Changes to a minibinder against a Proteus DUF6950 family protein

A tryptophan on one strand of the target, a DUF6950 family protein from Proteus, lay against two helices of the starting 70-residue minibinder. Every structure here was predicted, and every effect came from comparing computed complexes, with nothing measured.

Target sequence: MSRPFSWGEFDCCIFASECIYAQCGFSPIKLYLNHYKTKAEAFNLIKSKFGSLEKAVSHYFKSIEIERVQRGDLVLFKGEDGDSLAVVWAGHYWGVTLQGVKPVQINPIKAWRVE

Starting binder: MNKKLDKIFFKLILEIFAEEGVSEEDAREFYKRLVEKKEEYYKRNGYVKKSDYGDLLAELKDFLEEKKAA

Structure prediction before any mutation:
Amino acid sequence: MSRPFSWGEFDCCIFASECIYAQCGFSPIKLYLNHYKTKAEAFNLIKSKFGSLEKAVSHYFKSIEIERVQRGDLVLFKGEDGDSLAVVWAGHYWGVTLQGVKPVQINPIKAWRVE
Amino acid sequence: MNKKLDKIFFKLILEIFAEEGVSEEDAREFYKRLVEKKEEYYKRNGYVKKSDYGDLLAELKDFLEEKKAA
């Protein structure tokens, strides 16, 4: 059974964190996972700690050209609720939707190498 | 190849296809084709094309029709 979207329980940052952990053996996002339960809290936490989601990810990972993404890399895009993350795998961008993690059609704004 | 990351997506593929009524056996076979096909494409082209859930489902549909014809 897929995990449906729920802020603080399963969201784009939590999914990204799982994929980062699988690749790196740690995840900087994990430090914040129990500190929010709503959309507003999540965005406020990101704003207070880093200023933006883009800056938060750039703090830990090296930016790369979008066309140079590889399996496991992160991309940023504008979702309906604001900035969001997706993970690159098997020719798709994978994002968290209301129906769980799915390949999504998005326009990436920025990308990072995860290694 | 990062096996831990691939395990996450393997489980994800199985869950997605179970929701679509696809057997675990067919989902496993499709996963293998998806990984092999995309890795070969990646080697030749070096980047990810834009695609979405509809494109993934179309690939699944084609795969299932191929199995029925065999």

That tryptophan was target Trp89. The binder's first helix ran across it and nearby Trp94, the second passed target Arg71, and a loop and the third helix met the stretches around target His92 and Pro103. The starting design served as the current lead.

The first candidate put lysine in place of Leu5 and leucine in place of Phe9. Leu5 had packed on target Cys19, Gln23, Arg71 and Trp89, and Phe9 on target Phe15, Cys19, Val87, Trp89 and Trp94. The predicted strength of binding shrank sharply. No reliable pose emerged, perhaps because a charge and a smaller side chain suited this largely hydrophobic patch poorly.

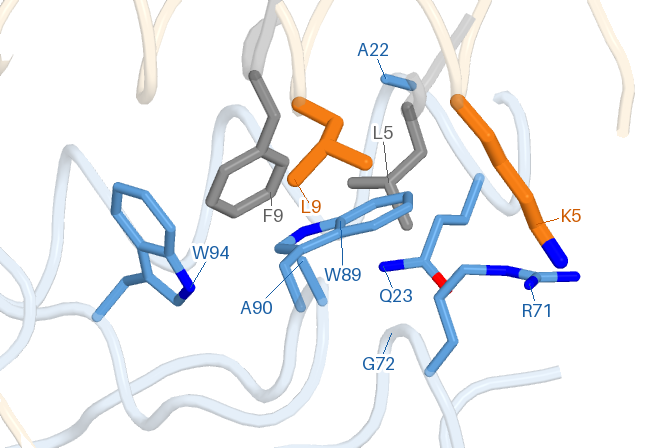
Lysine at 5 and leucine at 9 near target Trp89 and Trp94, with old side chains gray, new ones orange and target residues blue. In every panel, a dashed line is a polar contact in that particular model; some don't hold up in repeat predictions, and the text doesn't count them.

The next had glutamine in place of Leu5, tyrosine in place of Phe9, and asparagine in place of Asp52, a loop residue against target Val104 and Gln105. It was predicted to bind far less avidly than the current lead. Its placement was uncertain. Polar groups in the hydrophobic patch were a plausible cause, though no change was isolated.

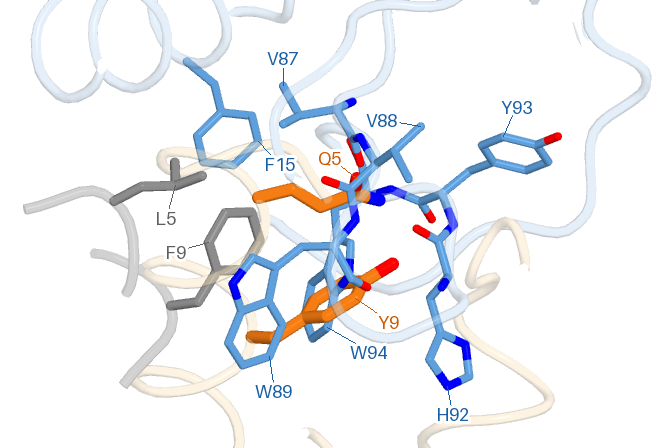
Glutamine at 5 and tyrosine at 9, overlaid on the earlier pose near target Phe15, Trp89 and Trp94.

Another combined methionine in place of Leu5, leucine in place of Phe9, and leucine in place of Tyr42, which had rested on target Gln70. When it was modeled, the complex was greatly destabilized. Again no dependable pose formed. All the replacements were nonpolar, suggesting that shape mattered as well as hydrophobicity.

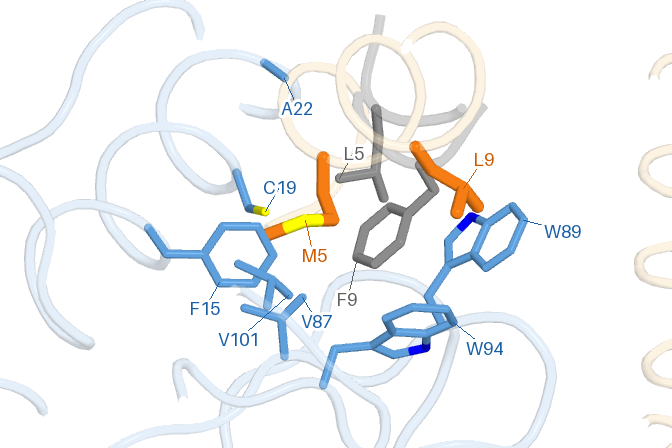
Methionine at 5 and leucine at 9, overlaid on the earlier pose near target Cys19, Val87 and Trp89.

Serine in place of the binder's Met1, which had grazed target Arg71, came with isoleucine in place of Leu12, which had packed on target Trp94 and Val101. Given these, the binder was expected to bind better. Ser1 made backbone hydrogen bonds with target Ala22 and Gln23, while Ile12 kept the old contacts and added target Phe15. Either a better-seated helix end or a closer hydrophobic fit could have helped. This candidate became the current lead.

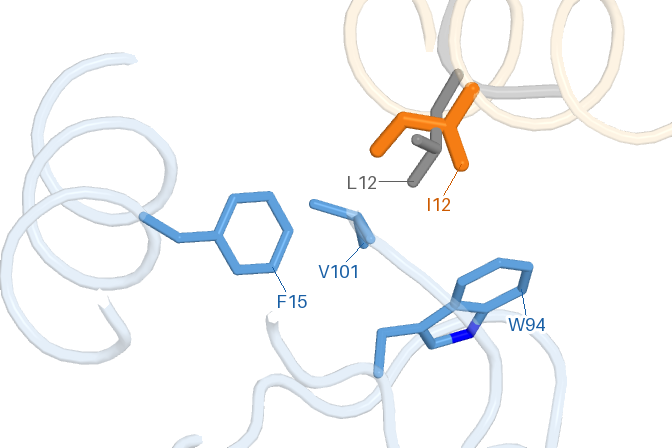
Isoleucine in place of Leu12 beside target Phe15, Trp94 and Val101.

Isoleucine in place of Glu39, the second helix's salt-bridge partner for target Arg71, was paired with phenylalanine in place of Tyr53, by then against target Gly91 and His92. The computed effect on binding was unfavorable. Phe53 added target Tyr93, but Ile39 could only pack on the arginine, so the lost charge pair may have outweighed the gain.

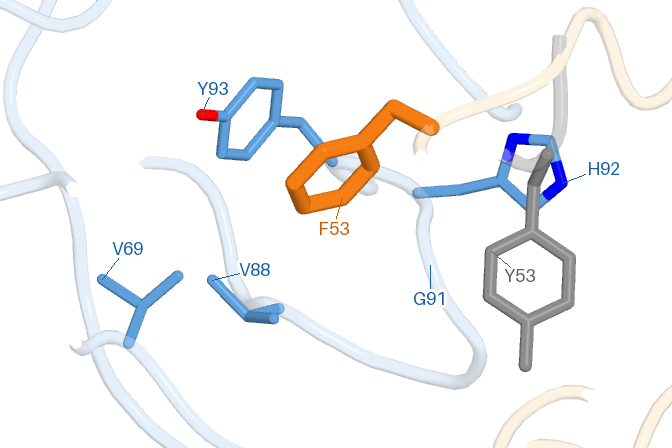
Phenylalanine in place of Tyr53 near target Gly91, His92 and Tyr93, with the old binder overlaid on the new pose.

The following candidate had leucine in place of Lys4, glutamine in place of Asp6, and glutamate in place of Leu56. Lys4 had touched target Ala22, Asp6 had bonded to target Arg71 and Trp89, and Leu56 had packed on target Trp94 and Pro103. Predicted binding strength fell steeply. The model could not place this binder with confidence. A carboxylate against nonpolar rings seemed costly, but the other changes could also have been responsible.

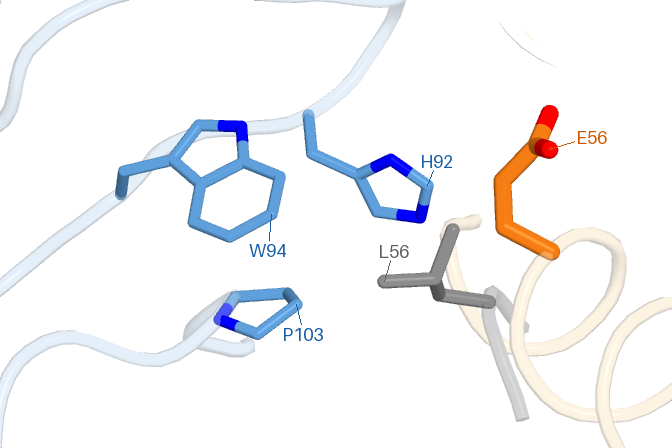
Glutamate in place of Leu56 near target His92, Trp94 and Pro103.

Phenylalanine in place of Leu5, beside target Cys19 and Trp89, was tried with tyrosine in place of Glu39, the partner of target Arg71. This variant was predicted to bind less avidly than the current lead. Phe5 reached further, to target Gly72 and Val87, while Tyr39 only brushed the arginine. Crowding at position 5 or the missing salt bridge might have explained it.

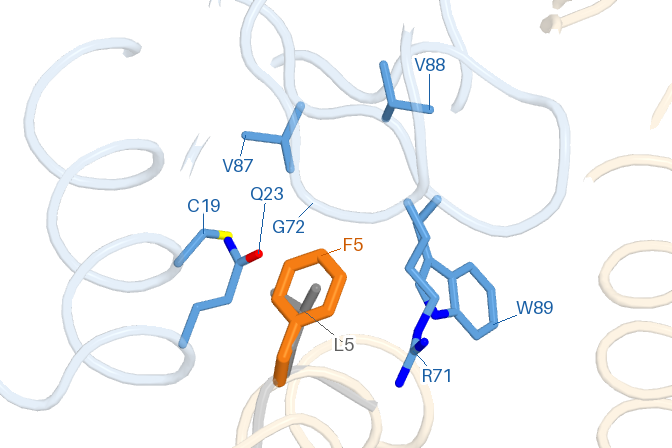
Phenylalanine in place of Leu5 among target Cys19, Gly72, Val87 and Trp89.

Arginine in place of Ile16 was a single change, at a first-helix residue that had packed on target Trp94 and Lys102. The modeled complex was destabilized. Arg16 brought positive charge close to Lys102, which lost its salt bridge with binder Glu19, and binder Ile13 left Trp94. Repulsion and poorer packing were the likely reasons.

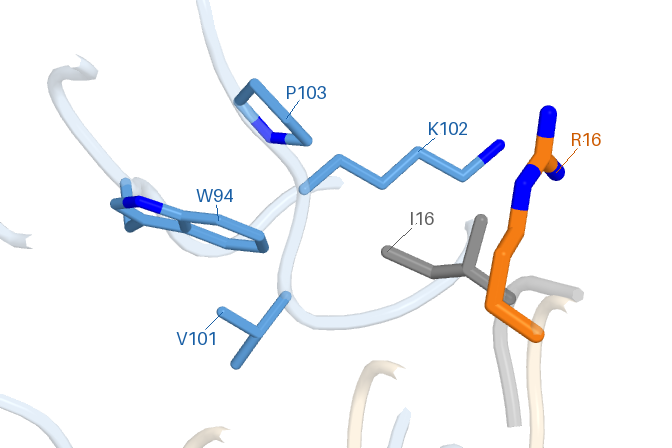
Arginine in place of Ile16 near target Trp94 and Lys102.

Next came proline in place of Leu5, against target Cys19 and Trp89, and asparagine in place of Tyr53, against target Gly91 and His92. With these, the binder was expected to bind much worse. It found no trustworthy pose. Proline lacks a backbone amide hydrogen and may have distorted the first helix while giving up leucine's packing.

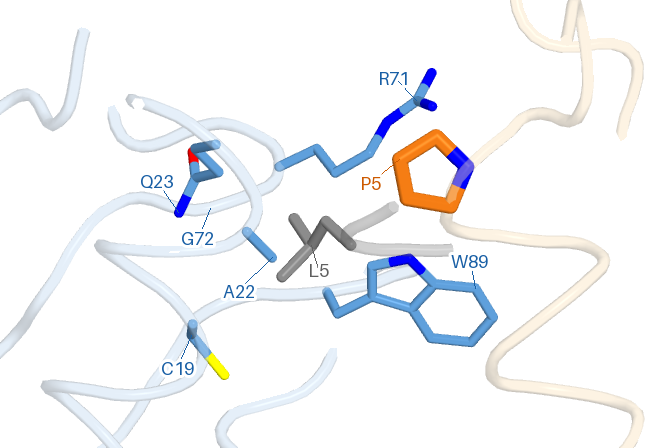
Proline in place of Leu5, overlaid on the earlier pose near target Cys19, Gln23 and Trp89.

Proline in place of Tyr53 was then tried alone, at the start of the third helix, where the tyrosine had met target Gly91 and His92. The predicted effect was favorable. The pose shifted: Pro53 packed on target Pro103, binder Ile8 reached target Cys19, and binder Leu34 gained packing on target Trp89 and a backbone hydrogen bond to target Arg71. Proline is well tolerated at a helix start, and its compact ring may have allowed this reseating. This candidate became the current lead.

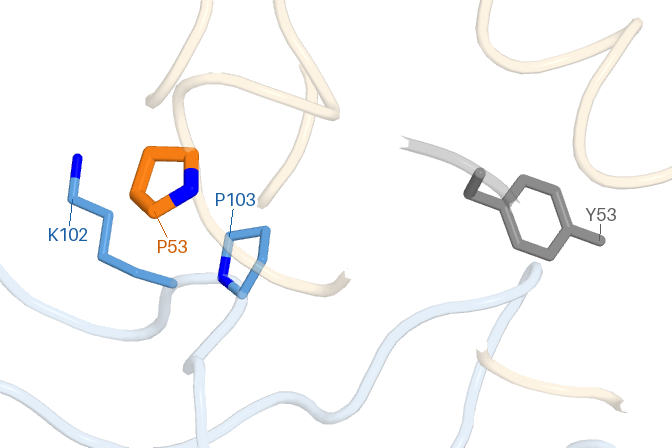
Proline in place of Tyr53 near target Lys102 and Pro103, with the old binder overlaid on the new pose.

Methionine in place of Glu39, still paired with target Arg71, accompanied phenylalanine in place of Leu56, which lay on target His92 and Pro103. Computed binding strength dropped substantially. Phe56 added target Trp94, but Met39 hardly reached Arg71, and binder Leu34 lost its hydrogen bond there. A looser second helix was one possible cause, and bulk at position 56 another.

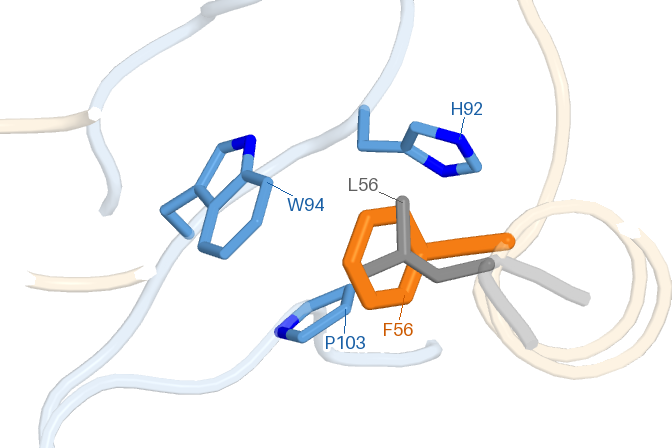
Phenylalanine in place of Leu56 beside target His92, Trp94 and Pro103.

Aspartate in place of Glu39, at the same salt bridge, came with lysine in place of Val48, a loop residue packed on target Gly91, His92 and Tyr93. The variant was predicted to bind far less avidly than the current lead. Asp39 kept the bridge, whereas Lys48 left the valine's patch and only skimmed target Glu67. Lost loop packing seemed the likelier cause, although the shorter acid could have pulled on the second helix, where Leu34 lost contacts.

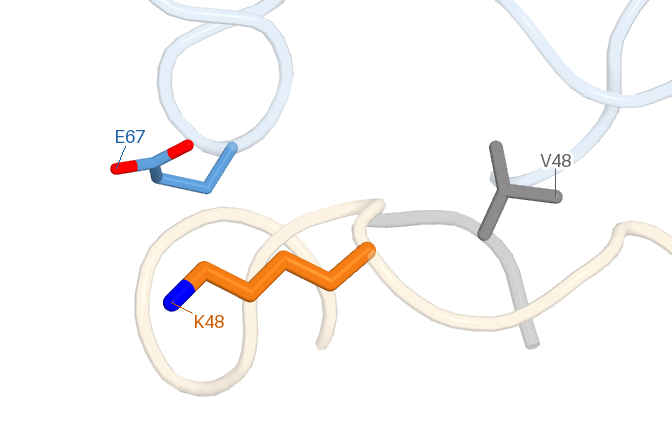
Lysine in place of Val48 near target Glu67, with the old binder overlaid on the new pose.

Lysine in place of Asn2 changed a first-helix residue that had made only glancing contact with target Arg71. In the model, the complex was strongly destabilized. Lys2 gained hydrogen bonds to target Gln23 and the backbones of target Arg71 and Val114, while binder Leu34, Ser51 and Glu59 lost theirs to the target. The contacts did not clearly explain so large a drop.

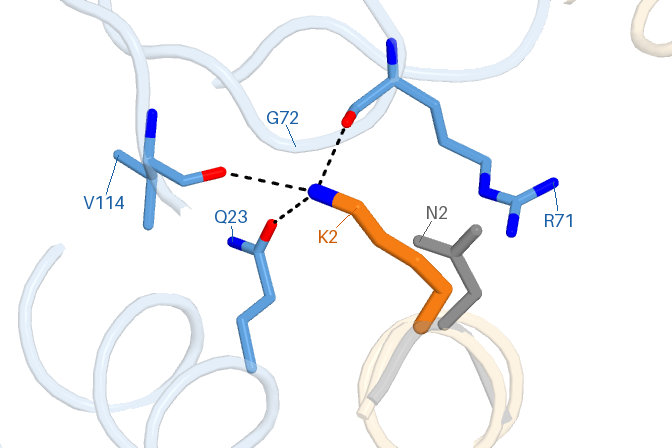
Lysine in place of Asn2 near target Gln23, Arg71 and Val114.

Two loop changes followed, leucine in place of Tyr47 and methionine in place of Asp52. Tyr47 had packed broadly across target Val69 to Arg71, Val88, Trp89 and Gly91, and hydrogen-bonded to the backbone of target Ala90. Asp52 had lain loosely near target His92 and Pro103 to Gln105. So changed, the binder was expected to bind much worse. Leu47 touched only target Glu67, and Met52 held no lasting contact. Losing the tyrosine's ring and hydrogen bond probably mattered most.

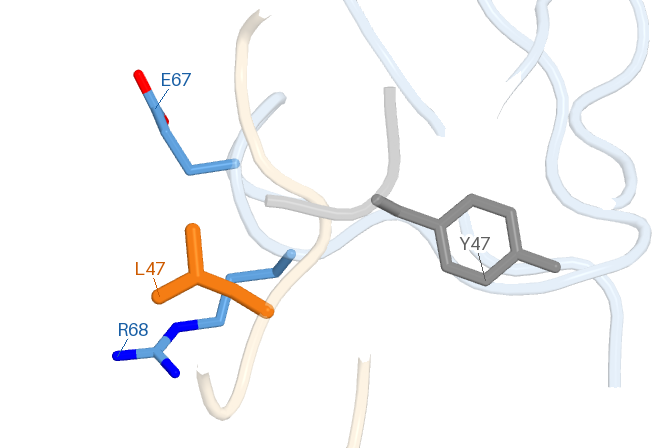
Leucine in place of Tyr47 near target Glu67 and Arg68, with the old binder overlaid on the new pose.

Another candidate carried valine in place of Lys38, tyrosine in place of Asn45, and methionine in place of Lys50. The first two, on the second helix, had held no consistent target contact, and Lys50 in the loop had grazed target Gly91 and His92. The computed effect was strongly favorable. Val38 packed on target Ala90 and Gly91, Met50 spread over target Val88, Gly91, His92 and Tyr93, and Tyr45 stayed clear. Replacing loose lysines with nonpolar packing plausibly outweighed the loss of binder Asp6's polar bonds, though no change was tested alone. This candidate became the current lead.

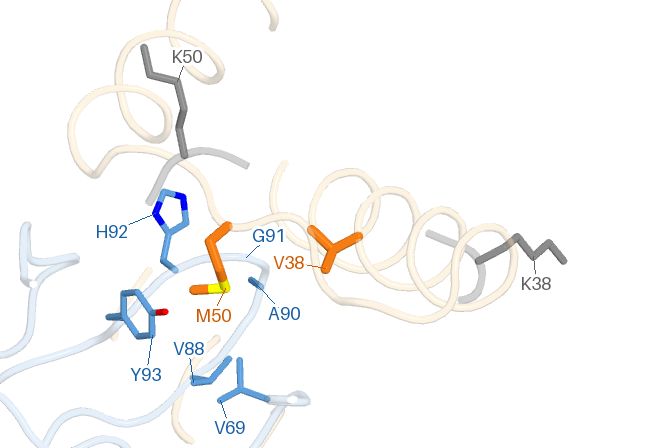
Valine at 38 and methionine at 50 near target Val88 and Ala90 to Tyr93, with the old binder overlaid on the new pose.

Histidine in place of Asn2, now against target Arg71, was combined with aspartate in place of Val38, against target Ala90 and Gly91. The predicted strength of binding shrank markedly. His2 hydrogen-bonded to the backbone of Arg71, and Asp38 formed a salt bridge with it but left Gly91. Binder Phe9 also lost target Cys19. The new polar bonds apparently did not make up for lost packing.

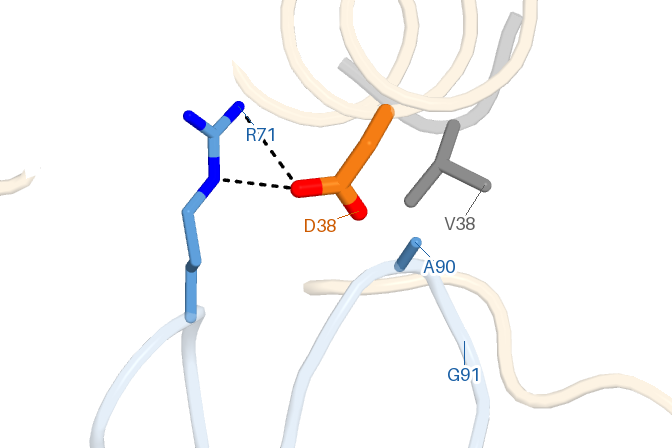
Aspartate in place of Val38 near target Arg71, Ala90 and Gly91.

The best design overall carried Ser1, Ile12, Val38, Tyr45, Met50 and Pro53. Its interface was confidently modeled, and it was predicted to bind far better than the start.

Final binder: SNKKLDKIFFKIILEIFAEEGVSEEDAREFYKRLVEKVEEYYKRYGYVKMSDPGDLLAELKDFLEEKKAA

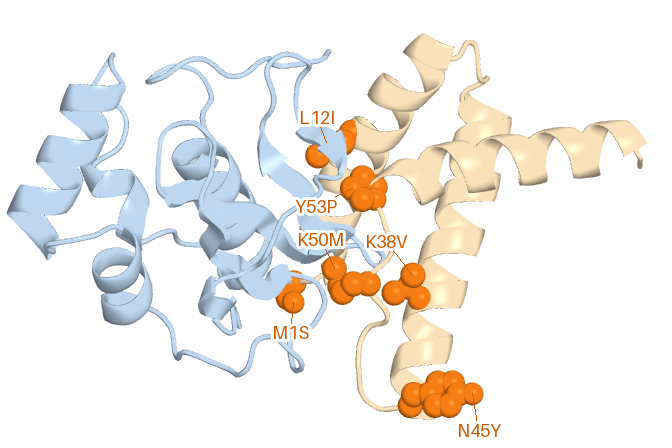
The final complex, with the target pale blue, the binder pale orange, and side chains that differ from the start as orange spheres.

The predictions favored a well-fitted nonpolar face on the binder's first helix, with Leu5, Phe9, Ile12 and Ile16 covering target Cys19, Phe15, Trp89 and Trp94. They also favored binder Val38 and Met50 around the target's Ala90–Gly91 turn, and Pro53 and Leu56 against target Pro103. Binder Glu39 and Glu19 supplied acids for target Arg71 and Lys102. Binder Tyr47 and Val48 seemed worth keeping, although neither was changed alone or was among the final design's main contacts.

The predictions disfavored positive charge at binder positions 2 and 16 and, less certainly because changes were combined, replacing Leu5, Phe9 or Glu39 or putting charge at 38, 48 or 56. Added hydrogen bonds and salt bridges did not reliably improve predicted binding when existing contacts gave way.